Nanobody edits at the strand surface of a Variovorax peptidase domain

The surface covered by the nanobody is made largely of β-strands, with hydrophobic side chains lying among polar and charged ones. It belongs to a peptidase S24/S26A/S26B/S26C domain-containing protein from an unclassified Variovorax.

Target sequence: MEGAMNYPISMFRVIDASMTSPDSEAQYSFPEGTVLLVDPNRSVDPGDFVIAKDVDTQQATFKRLAYDGGRWYLRPLNPNFKTVEIDDPKLRIIGRVTEYQCVGRL

Starting nanobody (VHH): QVQLQESGGGLVQPGGSLRLSCIASGRTSEIDLMGWFRQVPGKERTFVSGIDTDSGSTYYVNSVKGRFTISRDRAKNTVYLQMNSLKPEDTAVYYCAAVDNAYFKNYWGQGTQVTVSS

Co-folded model of the target and the binder:
């Protein structure tokens, strides 16, 4: 099962605080340990949550896609982390996040 | 380098049980998540259950909660899916998945057929 034209939905674990909102009234917050379902075959629009890869390091990142002033950005929900334009560094969107499950703390 | 080998599929009557196993080998120290997906011919592969290999936290799609249980034997690098109260709509090929999260690298087994039919 290796369809070159259709990649399967995959899992991704949130590993840092960049998508944890400090605002208790925020609509979305994804704490560390949240598991995401990522669909590589879906188109993306501003406001979607996405996984992107750094073209040089191949490391993955989870952010919110934004379009502003003719340019595309990856925005954290945590204001202590910086918004990055997709072309600096060069990032490739590899999938749209479609579902998530947070872990309960004990 | 991670290889996954599923086993335990088969034919079972509605209401029956099966236990799937997935043995991981190779460079398994980098694997952060393991789990199960399933696919009906002509449809997308869909999430069934997952387990965090560090914390042991478990995740399920709503349609299987209370019927399926994922577990892990760390010493054997094996993940299990206990499937109880099986229904015809559970019929699918079940794939074991493993994820190297830092690089979003996904590894898949060959699949094992589960058929629930009278």

Residues are numbered sequentially along each chain, without an antibody numbering scheme. All structures and outcomes are computational predictions of the interface, with no experiment behind them.

At the outset, the nanobody's CDR1, CDR3 and framework cover target residues P8 to R13, while CDR2 reaches from target R13 to V103. Each candidate is built from the baseline, the best design so far, and compared with it. Edits always belong to the binder, and target residues are identified as such.

(1) L33I and M34G in CDR1, with N101D in CDR3, score far below the baseline. Binder L33 originally rests against target M11, F12, R13 and V35, and binder N101 hydrogen-bonds to the target R13 backbone. Binder M34 only grazes target M11, but this position normally points into the nanobody core, where glycine could leave a cavity. The candidate has no reliable pose, so the cause is unresolved.

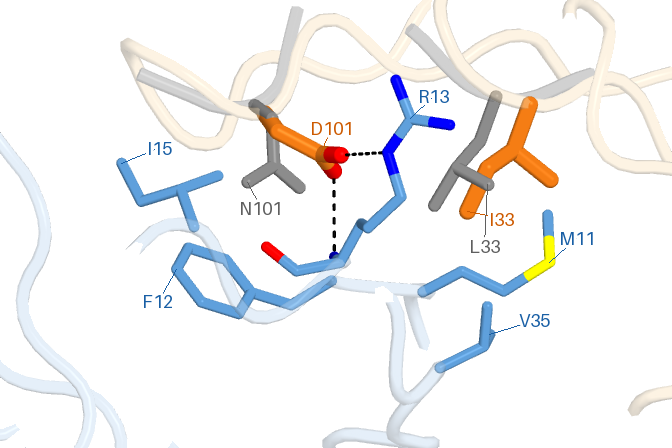
N101D and L33I near target M11, F12, R13 and V35, with old side chains in gray, new ones in orange and target residues in blue. Dashes in these pictures mark polar contacts in a single prediction; the text counts only contacts that most of the models share.

(2) D52R in CDR2, with V99M and Y103L in CDR3, ranks far worse. The arginine replaces a salt bridge to target R13 with a meeting of like charges, a plausible penalty. The methionine adds target F12 to its contact with M11, whereas the leucine keeps the backbone hydrogen bond to target K53 but loses Q59. Binder F37 also parts from target S10.

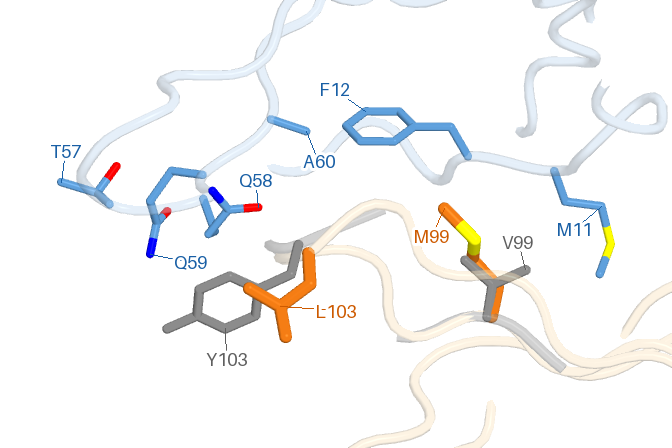
Y103L and V99M beside target M11, F12, Q58 and Q59.

(3) The calculation strongly disfavors the combination of L33T, Y103F and F104Y, and leaves its placement uncertain. Binder F104 in CDR3 normally sits among target S10, F12, V38, I51 and I94, a mostly hydrophobic site that may accommodate a hydroxyl poorly. Threonine also makes binder position 33 more polar, while position 103 loses its hydroxyl.

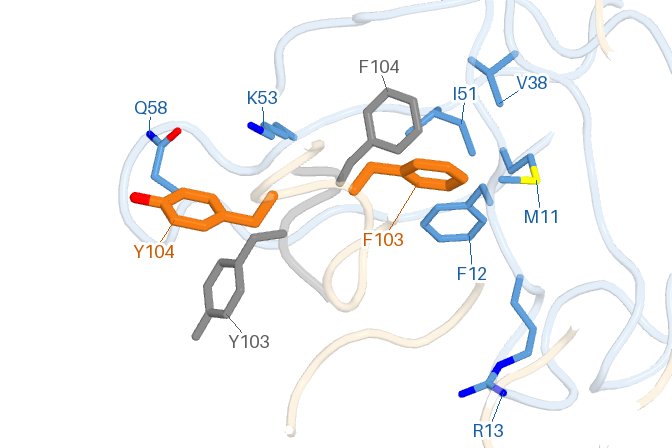
Y103F and F104Y, laid onto the earlier design's pose, near target F12, V38, I51 and K53.

(4) D52N and Y59E in CDR2, together with V99G, underperform by a wide margin in silico. No dependable complex emerges. The edits remove the charge paired with target R13, the side chain touching target M11, and a tyrosine that lies across target V35, Q101 and V103 while hydrogen-bonding to the G33 backbone. Any of these losses could matter.

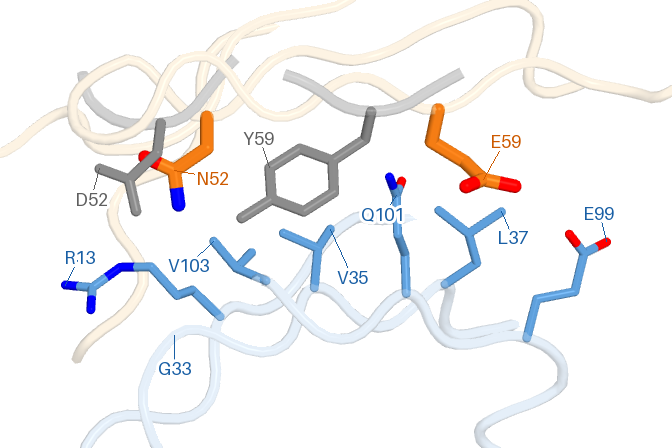
Y59E and D52N with target R13, G33, V35, Q101 and V103.

(5) The candidate carrying D32E in CDR1 and N101T and A102S in CDR3 is inferior by the score. The longer acid still touches target R13 but loses its salt bridge, while binder D54 gains one to the same arginine. The threonine and serine preserve their predecessors' contacts, including hydrogen bonds to the backbone of target R13 and A60, respectively. So similar an interface does not readily explain the decline.

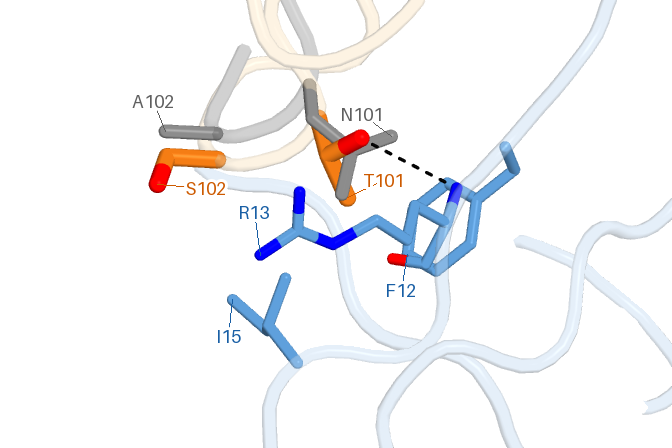
N101T and A102S near target F12, R13 and I15.

(6) S57D in CDR2, with N101A and A102E, scores above the baseline. Where serine only brushed target V103, aspartate packs against it and forms a salt bridge with target R105. The glutamate adds a hydrogen bond to target Q59 and retains backbone pairing with A60. The alanine stays against target F12 and R13 without the former hydrogen bond, and binder D32 loses its salt bridge. The new polar contacts may outweigh these losses, and all three edits are carried forward.

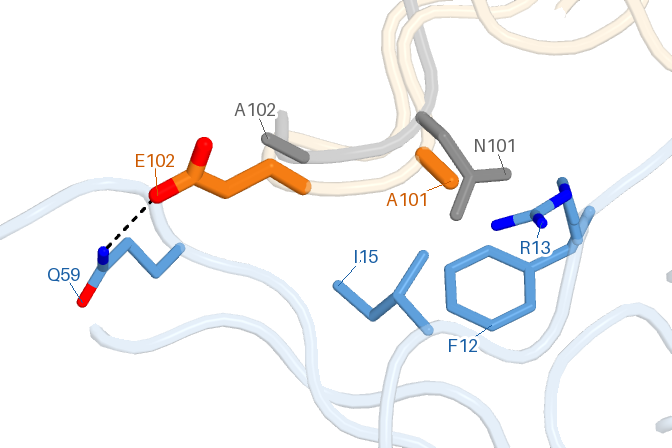
N101A and A102E alongside target F12, R13, I15 and Q59.

(7) With D32L, D52E and V99W, the design ranks far worse and cannot be positioned with confidence. Of the binder aspartates beside target R13, one becomes hydrophobic and the other is lengthened. Tryptophan may also be too bulky for the space valine occupies against target M11.

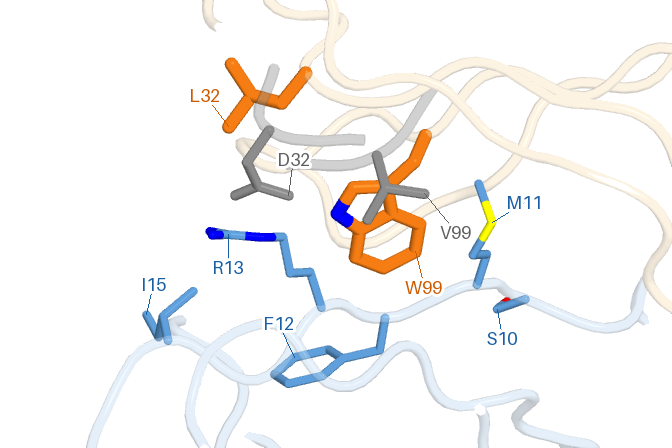
V99W and D32L near target M11, F12 and R13.

(8) D32F, L33T and F104Y together fall far below the baseline in score, without a trustworthy pose. An aromatic ring replaces the acid beside target R13, and hydroxyls enter positions that faced target M11 and V35 and the hydrophobic site around target I51. L33T and F104Y also occur together in candidate 3, so their effects remain entangled.

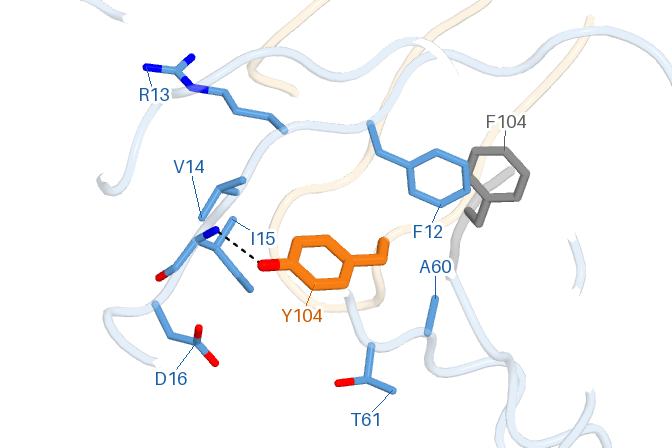
F104Y with target F12, R13, I15 and A60.

(9) Y103W alone is heavily disfavored by the calculation. The binder's tyrosine packs against target Q58 and Q59, and its backbone bonds to target K53, but the tryptophan variant finds no convincing placement. Aromatic character is apparently insufficient here, perhaps because the larger ring disturbs the seating of CDR3.

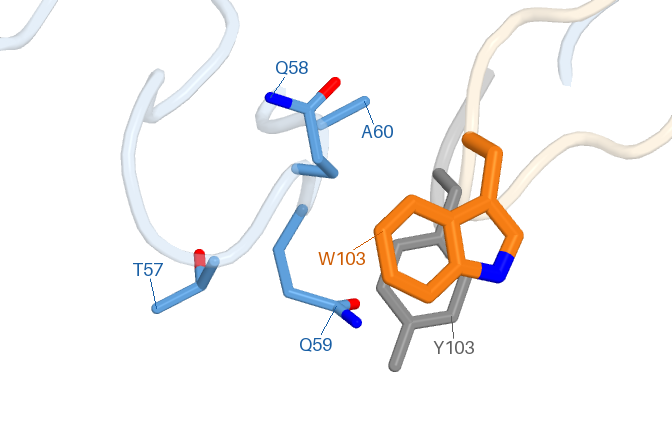
Y103W beside target T57, Q58, Q59 and A60.

(10) E102Y, Y103N and F104W, consecutive edits in CDR3, are greatly inferior by the score. They replace the glutamate bonded to target Q59, remove the ring lying on target Q58 and Q59, and enlarge the ring facing target I51 and I94. Crowding is possible, although the pose is too uncertain to show it.

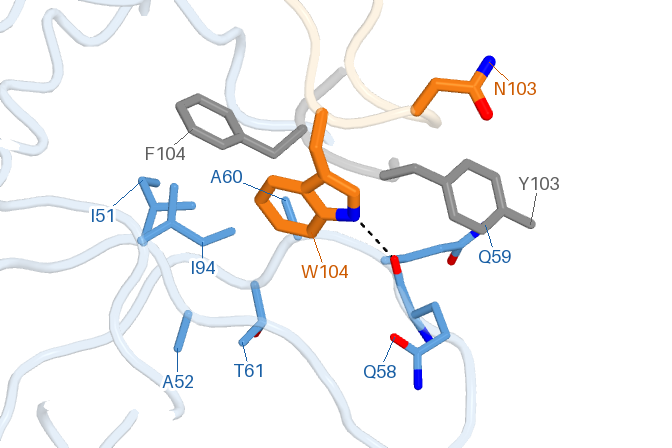
F104W and Y103N among target I51, Q58, Q59, A60 and I94.

(11) The single CDR1 edit G35K underperforms severely in silico. The binder's glycine makes only a glancing contact with target M11, yet its replacement leaves no credible binding geometry. Glycine may contribute by leaving room, which a long, charged lysine would take away.

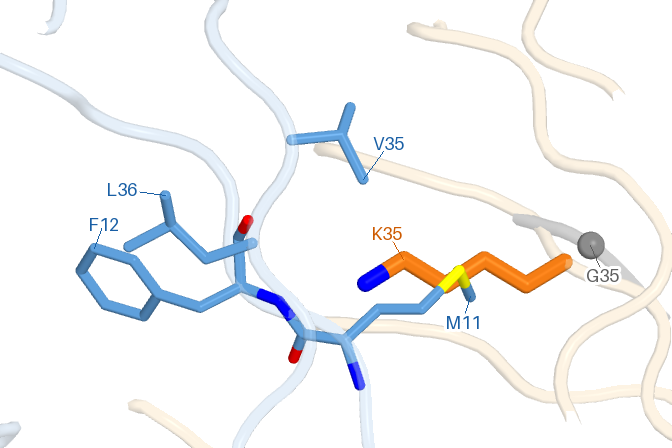
G35K, laid onto the earlier design's pose, near target M11, F12 and V35.

(12) A candidate combining D52E, Y59F and F104L scores far below the baseline. Each edit is conservative, but one extends the acid paired with target R13, another deletes the hydroxyl available to the target G33 backbone, and the third removes the ring beside target F12. The resulting pose is unreliable, suggesting that exact geometry matters at one or more of these sites.

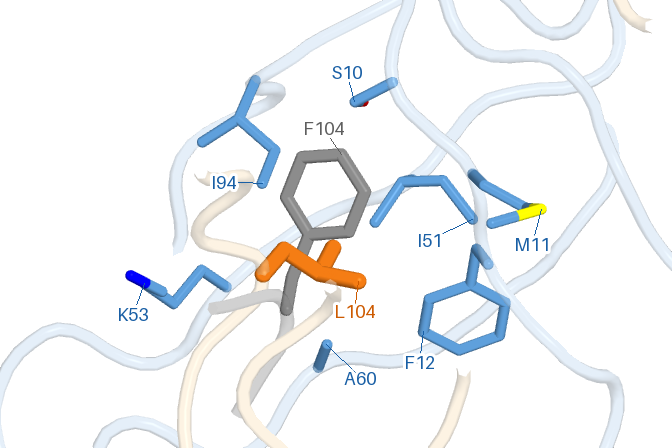
F104L with target F12, I51, K53 and I94.

(13) V99T outperforms the baseline in silico and is retained. Threonine packs against target M11 just as valine does, so the contacts do not explain the gain. It preserves valine's size and branching while adding polarity, unlike the glycine, methionine and tryptophan tried here in combination with other edits.

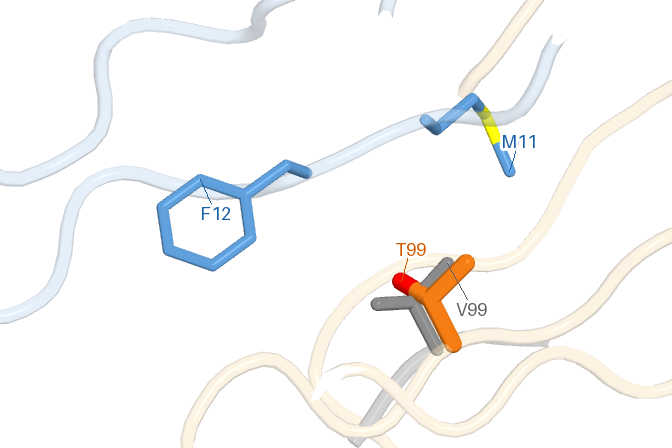
V99T next to target M11 and F12.

(14) S29G in CDR1, with D100R and N106T in CDR3, is favored by the calculation, and the set joins the baseline. Binder positions 29 and 100 have no persistent target contact before or after. At position 106, asparagine in the preceding baseline only packs against target S10, whereas threonine also hydrogen-bonds to it. Binder A101 gains contact with target I15, and binder F104 with target S10. CDR3 may be better seated, though no one edit can be credited.

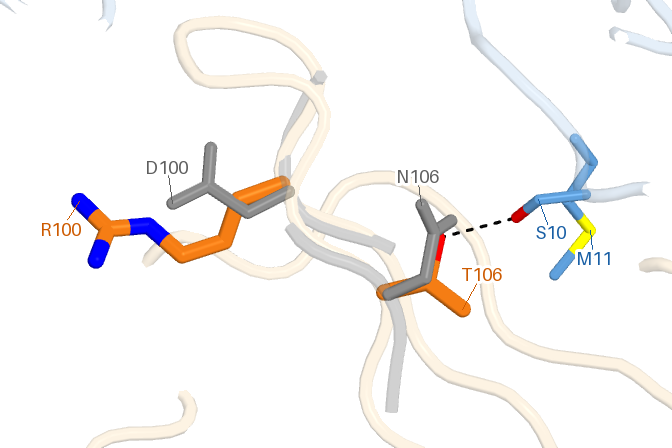
N106T and D100R with target S10 and M11.

(15) D32K by itself ranks far worse, and the complex loses its well-defined pose. The binder's aspartate lies against target R13, so lysine would bring positive charges together. Repulsion is a reasonable inference, although the baseline has no salt bridge at this position to lose.

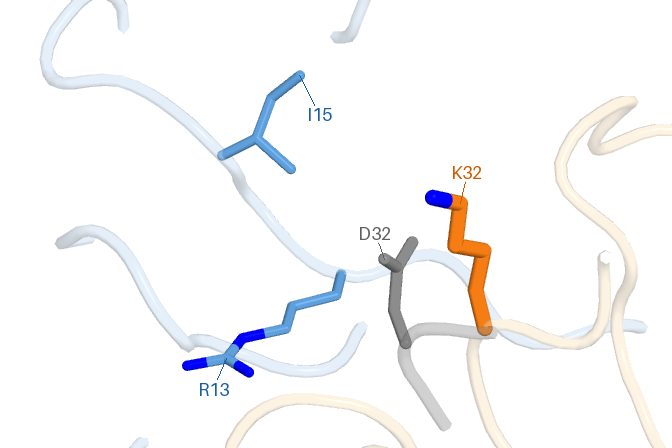
D32K near target R13 and I15.

(16) L33I, E102F and Y103W are jointly far inferior by the score, with no secure placement. Isoleucine changes the branching against target M11 and V35, and phenylalanine cannot reproduce glutamate's hydrogen bond to target Q59. Since Y103W alone caused a large drop in candidate 9, little can be concluded about the other edits.

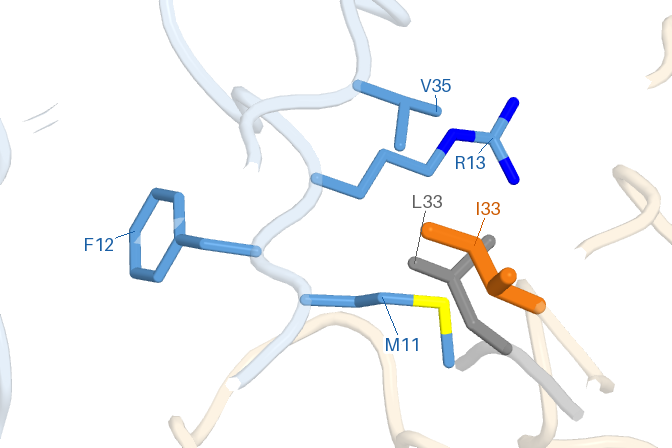
L33I with target M11, F12, R13 and V35.

(17) D52R, now on its own, scores below the baseline. The salt bridge to target R13 gives way to an arginine that touches it and lies close to the like charges of both target R13 and R105. Binder D32 regains its salt bridge to target R13, perhaps softening the penalty, while binder A101 loses target I15. This basic patch appears to prefer an acid.

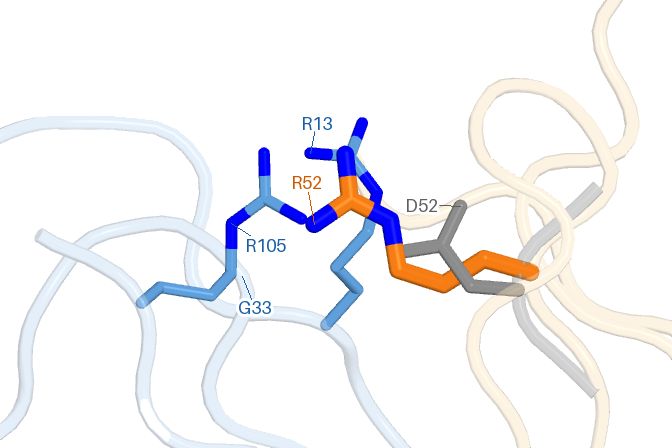
D52R with target R13, G33 and R105.

(18) D57L, Y59A and E102Y are strongly disfavored by the calculation. The edits remove the acid paired with target R105, the ring covering target V35 and V103, and the carboxylate bonded to target Q59. Without a dependable pose, their shares of the decline cannot be assigned.

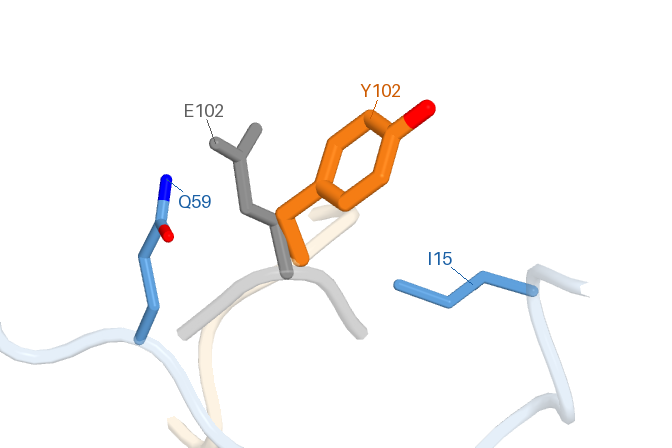
E102Y near target I15 and Q59.

(19) D57S, Y103E and F104I rank far worse, and the binder's position is again indeterminate. Serine gives up the charge facing target R105, while CDR3 loses the rings that meet target Q58 and Q59 and the hydrophobic site at target I51. The original design has serine at binder position 57 and still docks, which makes the ring replacements the likelier cause.

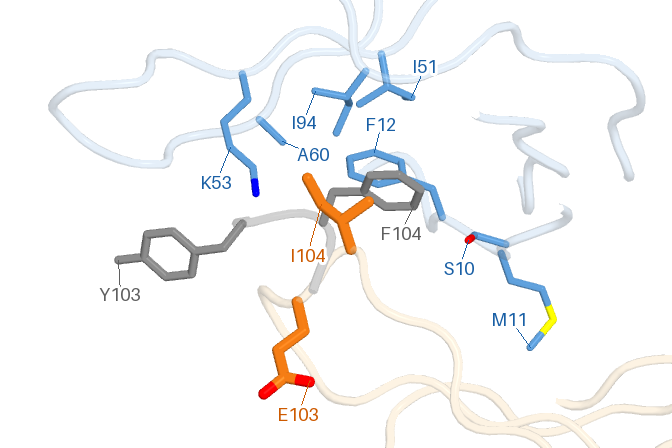
F104I and Y103E near target F12, I51, K53 and A60.

The best design overall is candidate 14, carrying S29G, S57D, V99T, D100R, N101A, A102E and N106T. It scores far above the starting nanobody, and its interface is predicted with confidence.

Final sequence: QVQLQESGGGLVQPGGSLRLSCIASGRTGEIDLMGWFRQVPGKERTFVSGIDTDSGDTYYVNSVKGRFTISRDRAKNTVYLQMNSLKPEDTAVYYCAATRAEYFKTYWGQGTQVTVSS

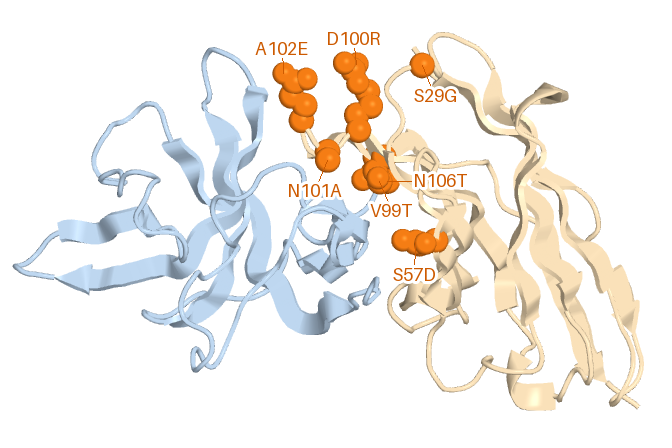
The whole final complex, with the target in pale blue, the binder in pale orange and side chains that differ from the start as orange spheres.

Against this target, the predictions favor hydrophobic coverage of the strands, flanked by well-placed polar groups. Binder F104 occupies the site around target F12, V38, I51 and I94, and binder L33 and Y59 cover target V35 and its neighbors. Every candidate altering these residues scores far lower, though always with accompanying edits. Binder Y103 suits the surface at target Q58 and Q59, and framework residues F37, R45, F47 and W108 extend the coverage over target P8 to M11 and L37.

The calculation also favors acids at binder positions 32, 52 and 57, facing target R13 and R105, and a compact threonine at position 99 against target M11. Binder A101, E102 and T106 supply a small side chain beside target F12 and hydrogen bonds to target Q59 and S10, although these, like binder D57, are supported only as parts of combinations. The clearest things to avoid, each isolated by a single edit, are positive charge at binder positions 32 and 52, lysine in place of glycine at 35, and tryptophan at 103.